The site on this SpoIIAA-like protein from Bacteroidota poses a mixed chemical problem. A strand and its adjoining loop expose backbone groups and polar side chains, while the helical surface beside them mixes hydrophobic residues with charges. A binder has to cover the greasy parts while compensating the polar groups for the water it displaces.

Target sequence: MQRIFENSTLILDYDEEQSLIIQRWFGELTEEVYKKNMNILVEWVMKLPPVHFNIVYPNLMFTITPDLQEWTVENVFFPTKHKGLQKAAFIVPQEVFDQLIVEFLSIEQTMEENQNLFETKYFTSEKEAYLWFSEV

Starting binder, a 113-residue nanobody: EVQLVESGGGVVQPGGSLRLSCVASRILSDDDYMAWYRQTPGNQRDWLATILSFGSTDYADSVKGRFTVSRDNAKNTVYLQMNSLRPEDTALYYCRDFTNSYWGQGTLVTVSS

The predicted pose of the binder on its target:
């Protein structure tokens, strides 16, 4: 595991053997900080060998608006689609996970409009995410 | 093989200033991400400041307003200007090249009352 980036709102770690980037989002996020951080992630994804897996610790206090999601698709997902991302696991606290299950229908519709480029799932631990990555 | 050499550490009184330098053995460009960390005995290295593409900078809360990171690509050098130094700033200071995953050897800063 190698630390490849760190600032006041984002830590990126890379594991070449597992083909994995771990993203840790924290601190005071604004739309402009989100975009700057995502551009840094894109630069790393383009420089590294293909990275198949992501683990994401999201900033729970920051909401991605529909306009920002569209920006993300155009500036992050499309430019990097050839780099081989297969699965992205979001690690959230149990209470957030339980809330997502209760609001399943509204969340499901938003997620389906975003992408068929790679799979996403929510978990409460990294161990569960690693098990999911190993499923063919 | 990339090497980073930090210098400019020394002994300074509280409230004083120091300027640290980090000279790279390779050509630095505006695309390179460089950072400063510090370490006290028995602890992990603490992130202090990062200089991004095209000179954008970011700082840890503990040093914001007192420390300034900059670069001079013509000299292959990154700087850390340290002002209003405090005893808790006493540490071994490291330069990091994120682009090539290298650390410098460190330069010691001692702030003594």
């Amino acid at each position: 595991m190698q630390r490849i980036f760190e600032n006041s709102t984002l830590i990126l770690d890379y594991d070449e053997e597992q083909s994995l980037i771990i993203q840790r989002w924290f601190g005071e996020l604004t739309e402009e900080v989100y975009k700057k951080n995502m551009n840094i992630l894109v630069e790393w994804v383009m420089k590294l060998p293909p990275v198949h897996f992501n683990i994401v610790y999201p900033n729970l206090m920051f909401t991605i608006t529909p306009d920002l999601q569209e920006w993300t698709v155009e500036n992050v997902f499309f430019p990097t689609k050839h780099k081989g991302l297969q699965k992205a696991a979001f690690i959230v606290p149990q209470e957030v996970f339980d809330q997502l299950i209760v609001e399943f229908l509204s969340i499901e519709q938003t997620m389906e409009e975003n992408q068929n480029l790679f799979e996403t799932k929510y978990f409460t631990s990294e161990k569960e995410a690693y098990l999911w990555f190993s499923e063919v | 093989e990339v090497q980073l050499v930090e210098s400019g550490g020394g002994v300074v009184q509280p409230g004083g200033s120091l300027r640290l330098s980090c000279v790279a053995s390779r050509i630095l460009s505006d695309d390179d991400y460089m950072a400063w960390y510090r370490q006290t005995p028995g602890n992990q290295r603490d992130w202090l400041a990062t200089i991004l593409s095209f000179g954008s900078t970011d700082y840890a809360d503990s040093v914001k307003g007192r420390f300034t990171v900059s670069r001079d690509n013509a000299k292959n050098t990154v700087y850390l200007q340290m002002n209003s130094l405090r005893p808790e700033d006493t540490a071994l200071y490291y330069c990091r090249d994120f682009t090539n995953s290298y650390w410098g050897q460190g330069t010691l800063v001692t702030v003594s009352s």

Numbering is sequential along each chain, not an antibody scheme. The structures and binding effects described here may be plausible, but all are computed rather than measured.

At the start, binder Y33 in CDR1 and L52 in CDR2 lie against target F5 and I40. Framework residues Y37 and W47, with T50 and D58 of CDR2, hydrogen bond to the target's E6 to S8 stretch. In CDR3, R96, F98 and S101 follow the target strand from Q2 to E6. Each design changes the reference, meaning the best binder so far, and is compared with it.

## Design 1: D58->Y

Against the target, the D58->Y variant is predicted to perform far worse than the reference. Binder D58 rests against target N7 and hydrogen bonds to both the backbone and side chain of target S8. With tyrosine, no reliable binding mode emerges. A bulky ring probably cannot reproduce the short carboxylate's grip on this loop.

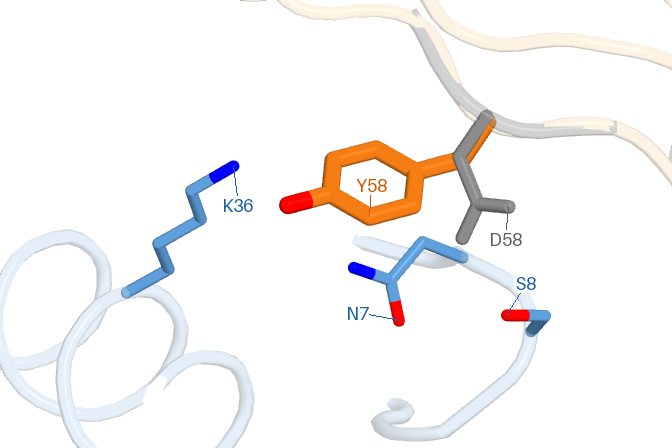
D58->Y overlaid on the earlier pose near target N7, S8 and K36, with the old side chain gray, the new one orange and target residues blue. Throughout, dashed lines are the polar contacts of just the one model drawn; the text follows the consensus of the predictions, so the two can differ.

## Design 2: S101->D

With S101->D, predicted binding improves. Serine touches and hydrogen bonds to target Q2, whereas aspartate keeps the contact without the bond, so the contacts do not explain the gain. D101 becomes part of the reference.

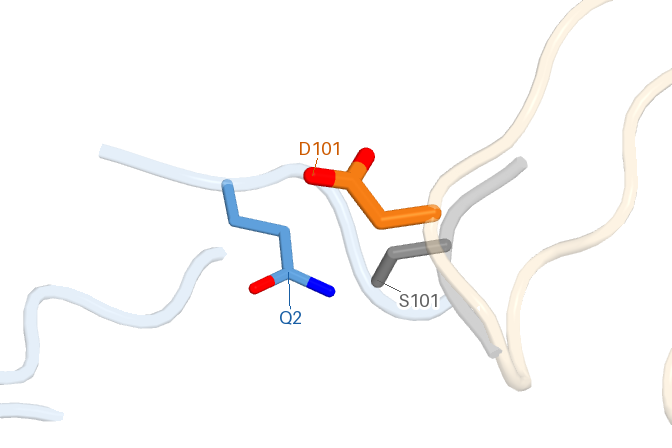
S101->D beside target Q2.

## Design 3: Y33->F, L52->S, F98->I, D101->M

If the binder acquires Y33->F, L52->S, F98->I and D101->M, the complex is expected to be much less stable. In the reference, Y33, L52 and F98 all meet target F5, Y33 hydrogen bonds to target E43, and D101 touches target Q2. The variant cannot be placed with confidence. Thinner cover over F5 and the missing tyrosine hydroxyl are plausible causes, but this design cannot separate them.

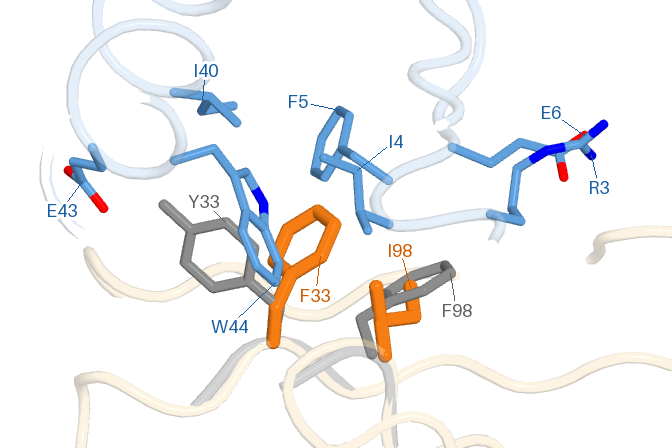
F98->I and Y33->F overlaid on the earlier pose, with target R3 to E6, I40, E43 and W44.

## Design 4: F98->P

The F98->P variant loses much of its predicted affinity. The binder's phenylalanine lies along target R3, I4, F5 and E6, and proline leaves no convincing complex. It removes a broad ring and restricts the CDR3 backbone, and either could matter.

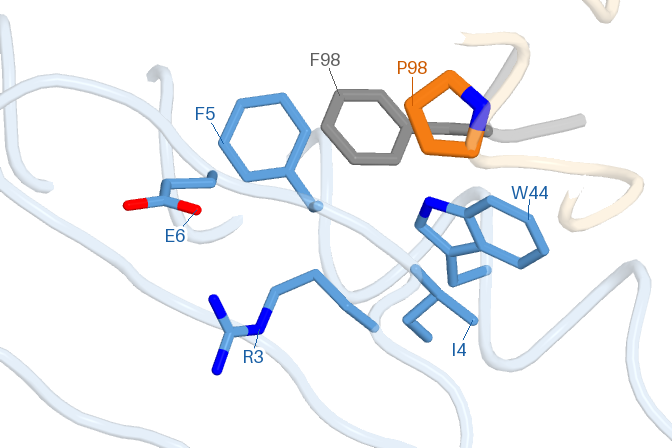
F98->P superimposed on the earlier pose, with target R3 to E6 and W44.

## Design 5: Y33->I, T50->E, D58->I, D101->I

The variant with Y33->I, T50->E, D58->I and D101->I is predicted to fare far worse than the reference. The first three replace hydrogen bond partners of target E43, the E6 backbone and S8, respectively, and the fourth alters the contact with target Q2. No dependable pose results, possibly because so much polar pairing is disturbed together.

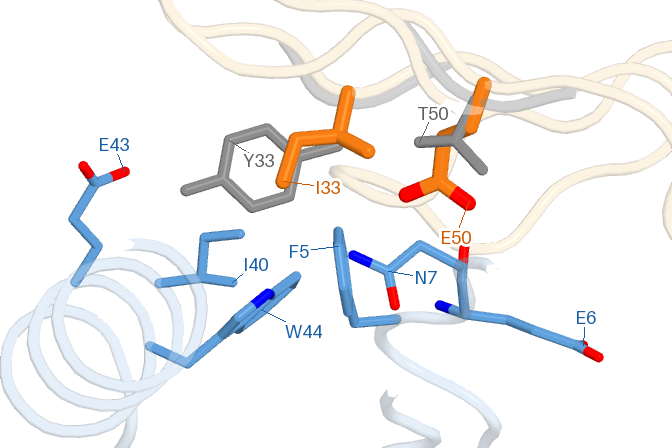
Y33->I and T50->E overlaid on the earlier pose, with target F5 to N7, I40, E43 and W44.

## Design 6: Y33->R, L52->Y, R96->K, F98->W

With Y33->R, L52->Y, R96->K and F98->W, modelled binding weakens sharply. Three of the original side chains surround target F5, and binder R96 hydrogen bonds to the backbone of target R3. The new arrangement is uncertain. Two larger residues and a charge may crowd the hydrophobic patch, though no single substitution can be blamed.

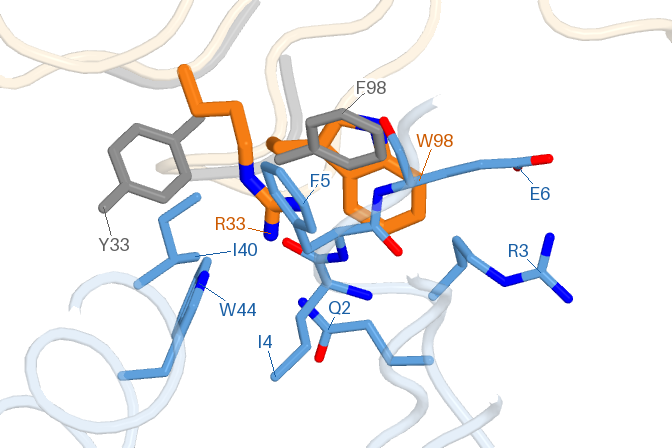
Y33->R and F98->W laid onto the earlier pose, with target Q2 to E6, I40 and W44.

## Design 7: F98->T

Once the binder carries F98->T, the complex is predicted to be far less stable. Phenylalanine's contact with four target strand residues gives way to an unresolved interface. Threonine lacks proline's backbone constraint, so losing the ring looks sufficient to do the damage.

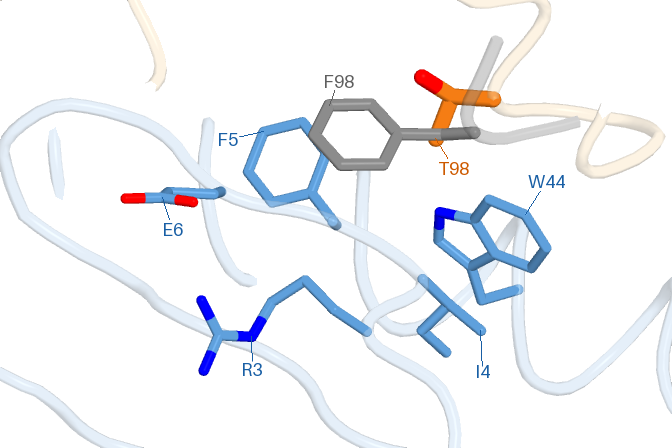
F98->T with target R3 to E6 and W44.

## Design 8: Y33->F

The Y33->F variant suffers a large loss of predicted affinity. In the reference, Y33 sits against target F5, I40 and W44 and hydrogen bonds to target E43. Phenylalanine keeps the ring, yet the binder finds no trustworthy placement. Only the hydroxyl is gone, which suggests that its bond to the carboxylate is an important anchor.

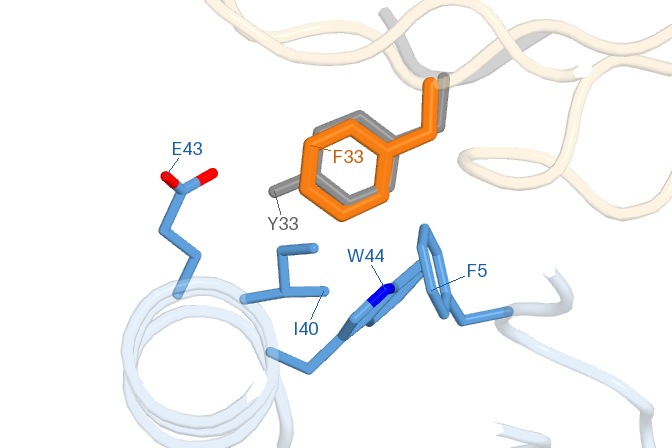
Y33->F among target F5, I40, E43 and W44.

## Design 9: Y33->L, L52->Y, D58->T, D101->G

The variant combining Y33->L, L52->Y, D58->T and D101->G performs far worse than the reference in the prediction. The replaced residues contact the target's hydrophobic patch, E43, the S8 loop and Q2, and no clear pose survives. The changes at binder positions 33 and 58 are reasonable suspects, given the single substitutions there, but neither is isolated here.

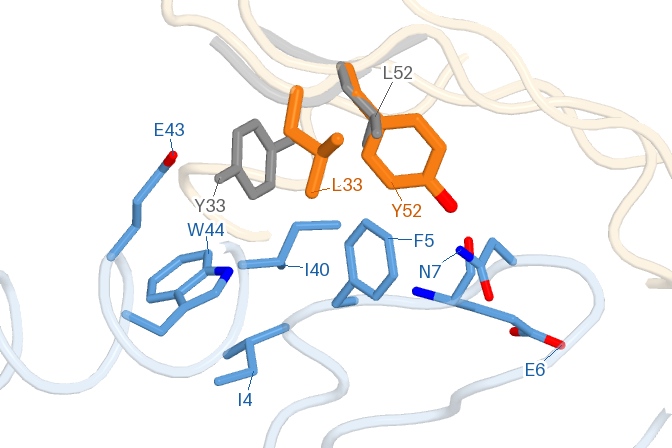
L52->Y and Y33->L overlaid on the earlier pose, with target I4 to N7, I40, E43 and W44.

## Design 10: T99->R

With T99->R, predicted binding weakens. Threonine only grazes target W44, and arginine brushes target Q2 and W44 without gripping either. These contacts explain little. One possibility is that a positive charge is unwelcome near target K47, about a helical turn from W44.

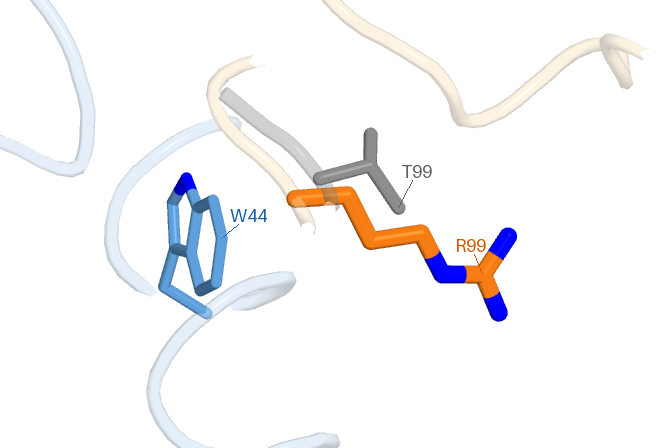
T99->R beside target W44.

## Design 11: L52->D

Given L52->D, the complex is expected to be less stable. Leucine lies against target F5 and I40, whereas the aspartate variant adopts a different pose, with D52 just reaching target H82. The cost of burying a carboxylate against hydrophobic side chains may drive the move.

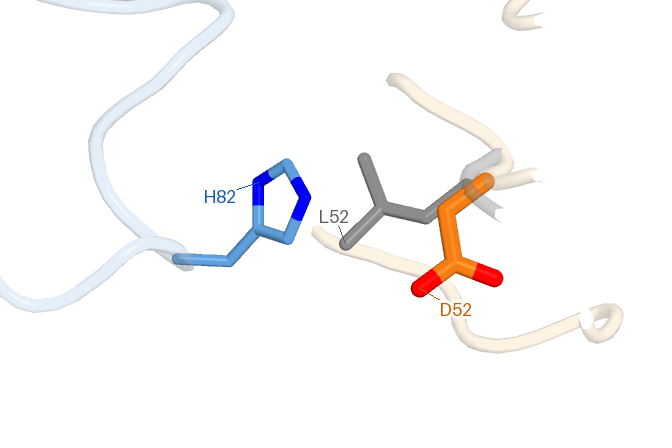
L52->D near target H82, with the old binder laid onto the new pose.

## Design 12: S56->R

The S56->R variant is predicted to lose a great deal of affinity. Serine makes only glancing contact with target K36, and with arginine the binder's position becomes uncertain. Added bulk and like charge beside that lysine are likely problems. Even a residue with little contact can be costly to replace.

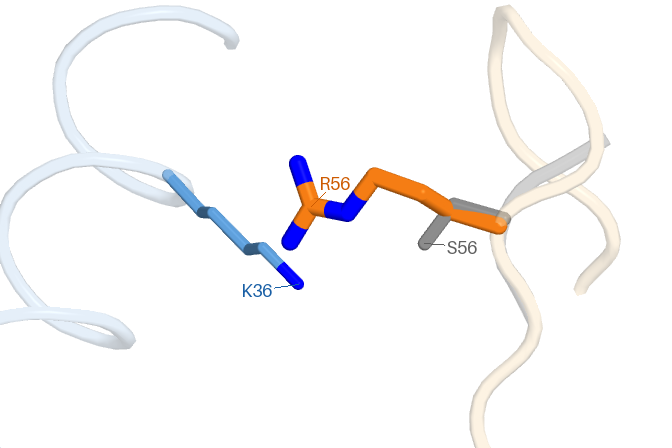
S56->R superimposed on the earlier pose beside target K36.

## Design 13: F98->L

Against the target, the F98->L variant is computed to do far worse than the reference. Leucine is still hydrophobic, but no credible interface replaces the one phenylalanine makes along target R3 to E6. Together with proline and threonine, this points to a need for the ring's size and flat shape.

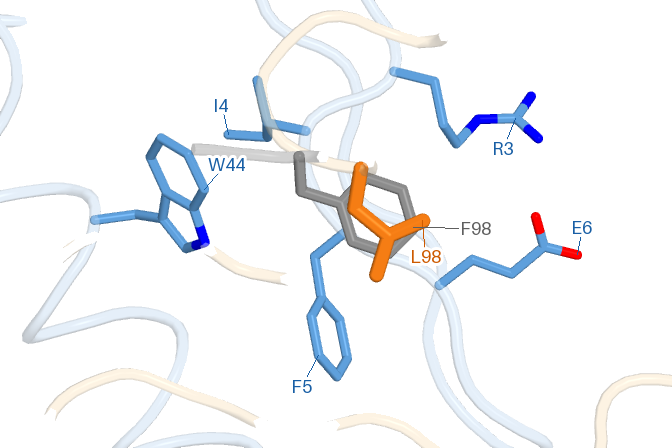
F98->L with target R3 to E6 and W44.

## Design 14: T50->K

With T50->K, computed binding weakens greatly. Threonine hydrogen bonds to the backbone of target E6, while the lysine variant has no well-defined pose. A position so close to the target's main chain probably has little room for a long, charged side chain.

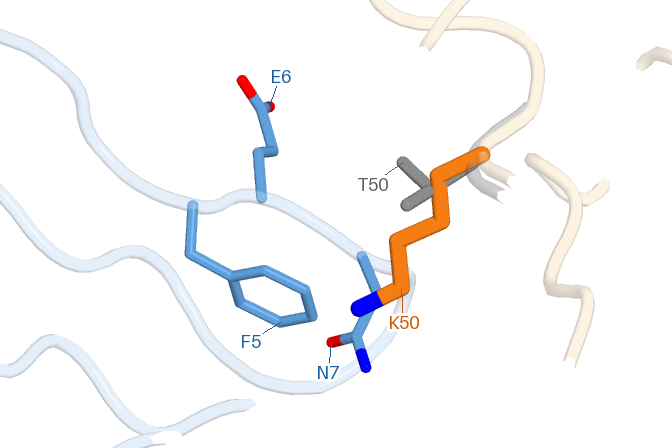
T50->K overlaid on the earlier pose, with target F5, E6 and N7.

## Design 15: L52->V

If the binder takes on L52->V, the complex is predicted to be more stable. Valine keeps the contact with target F5 and gives up target I40, while binder T50 now also meets F5. The shorter side chain may let CDR2 settle more snugly around that ring. V52 joins D101 in the reference.

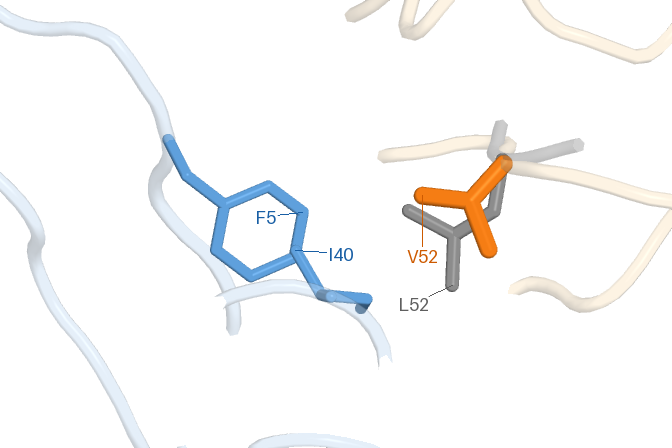
L52->V beside target F5 and I40.

## Design 16: D58->E

The D58->E variant shows a steep drop in predicted affinity. Glutamate hydrogen bonds to target N7 and forms a salt bridge with target K36, which also gains a bond from binder S56. However, both of aspartate's bonds to target S8 disappear, as does the packing of binder Y33 against target W44 and binder T50 against target F5. The charge is unchanged, so the extra methylene seems to upset the fit by more than the new bonds repay.

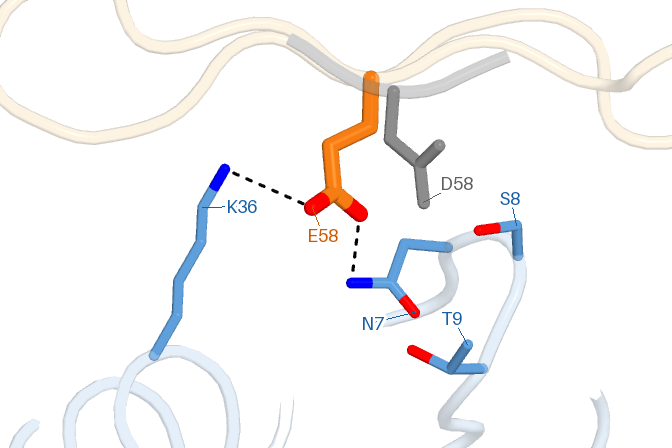
D58->E with target N7, S8, T9 and K36.

## Design 17: T99->D

The T99->D variant is predicted to perform about on par with the reference. Threonine skims target W44 and K47, and aspartate forms a salt bridge with that lysine. The attraction may be offset by the cost of partly stripping water from both charges. The reference keeps T99.

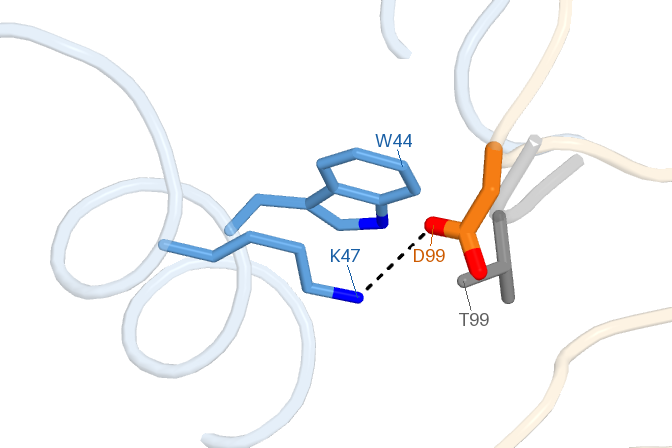
T99->D beside target W44 and K47.

## Design 18: V52->I, R96->K, T99->D, N100->I

With V52->I, R96->K, T99->D and N100->I, modelled binding improves. Binder I52 stays against target F5, and D99 again pairs with target K47. Binder I100 lightly touches target Q2, where asparagine had no steady contact. Meanwhile, binder K96 only grazes target R3, losing arginine's backbone hydrogen bond, and binder T50 no longer packs against F5.

The contacts do not identify the source of the gain. T99->D alone is roughly neutral, and the other three are not tested separately. All four are carried forward.

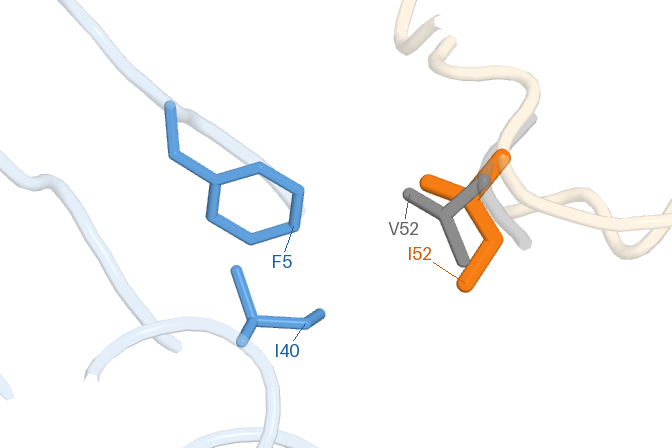
V52->I beside target F5 and I40.

## What this target wants

The best binder overall is design 18, which is predicted to bind far better than the start. Its net substitutions are L52->I, R96->K, T99->D, N100->I and S101->D, and its interface is modelled with confidence.

Final sequence: EVQLVESGGGVVQPGGSLRLSCVASRILSDDDYMAWYRQTPGNQRDWLATIISFGSTDYADSVKGRFTVSRDNAKNTVYLQMNSLRPEDTALYYCKDFDIDYWGQGTLVTVSS

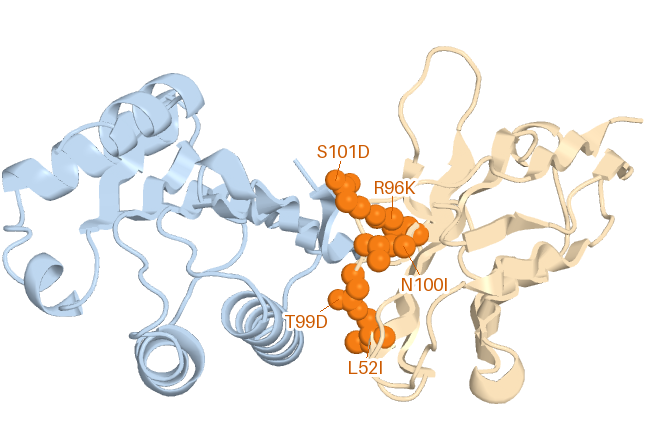
The whole final complex, with the target pale blue, the binder pale orange and side chains that differ from the start as orange spheres.

The predictions favor keeping two aromatic anchors on the binder. Tyrosine at 33 covers target F5 and I40 while bonding to E43, and phenylalanine at 98 lies along target R3 to E6. They also favor short polar side chains close to the target's backbone: threonine at 50 for target E6 and aspartate at 58 for target S8. Binder Y37 and W47 hold target E6 in both the starting and final models, though neither is varied.

Binder position 52 suits an aliphatic side chain against target F5, with valine preferred to leucine and isoleucine present in the best combination. Aspartate is favored over serine at 101 and is acceptable at 99, opposite target K47. Binder K96 and I100 have support only as part of that combination.

The predictions argue against aspartate at 52, lysine at 50, and arginine at 56 or 99, near the target's lysines. They also warn against seemingly conservative changes at the anchors, since Y33->F, D58->E and F98->L each carry a large predicted cost.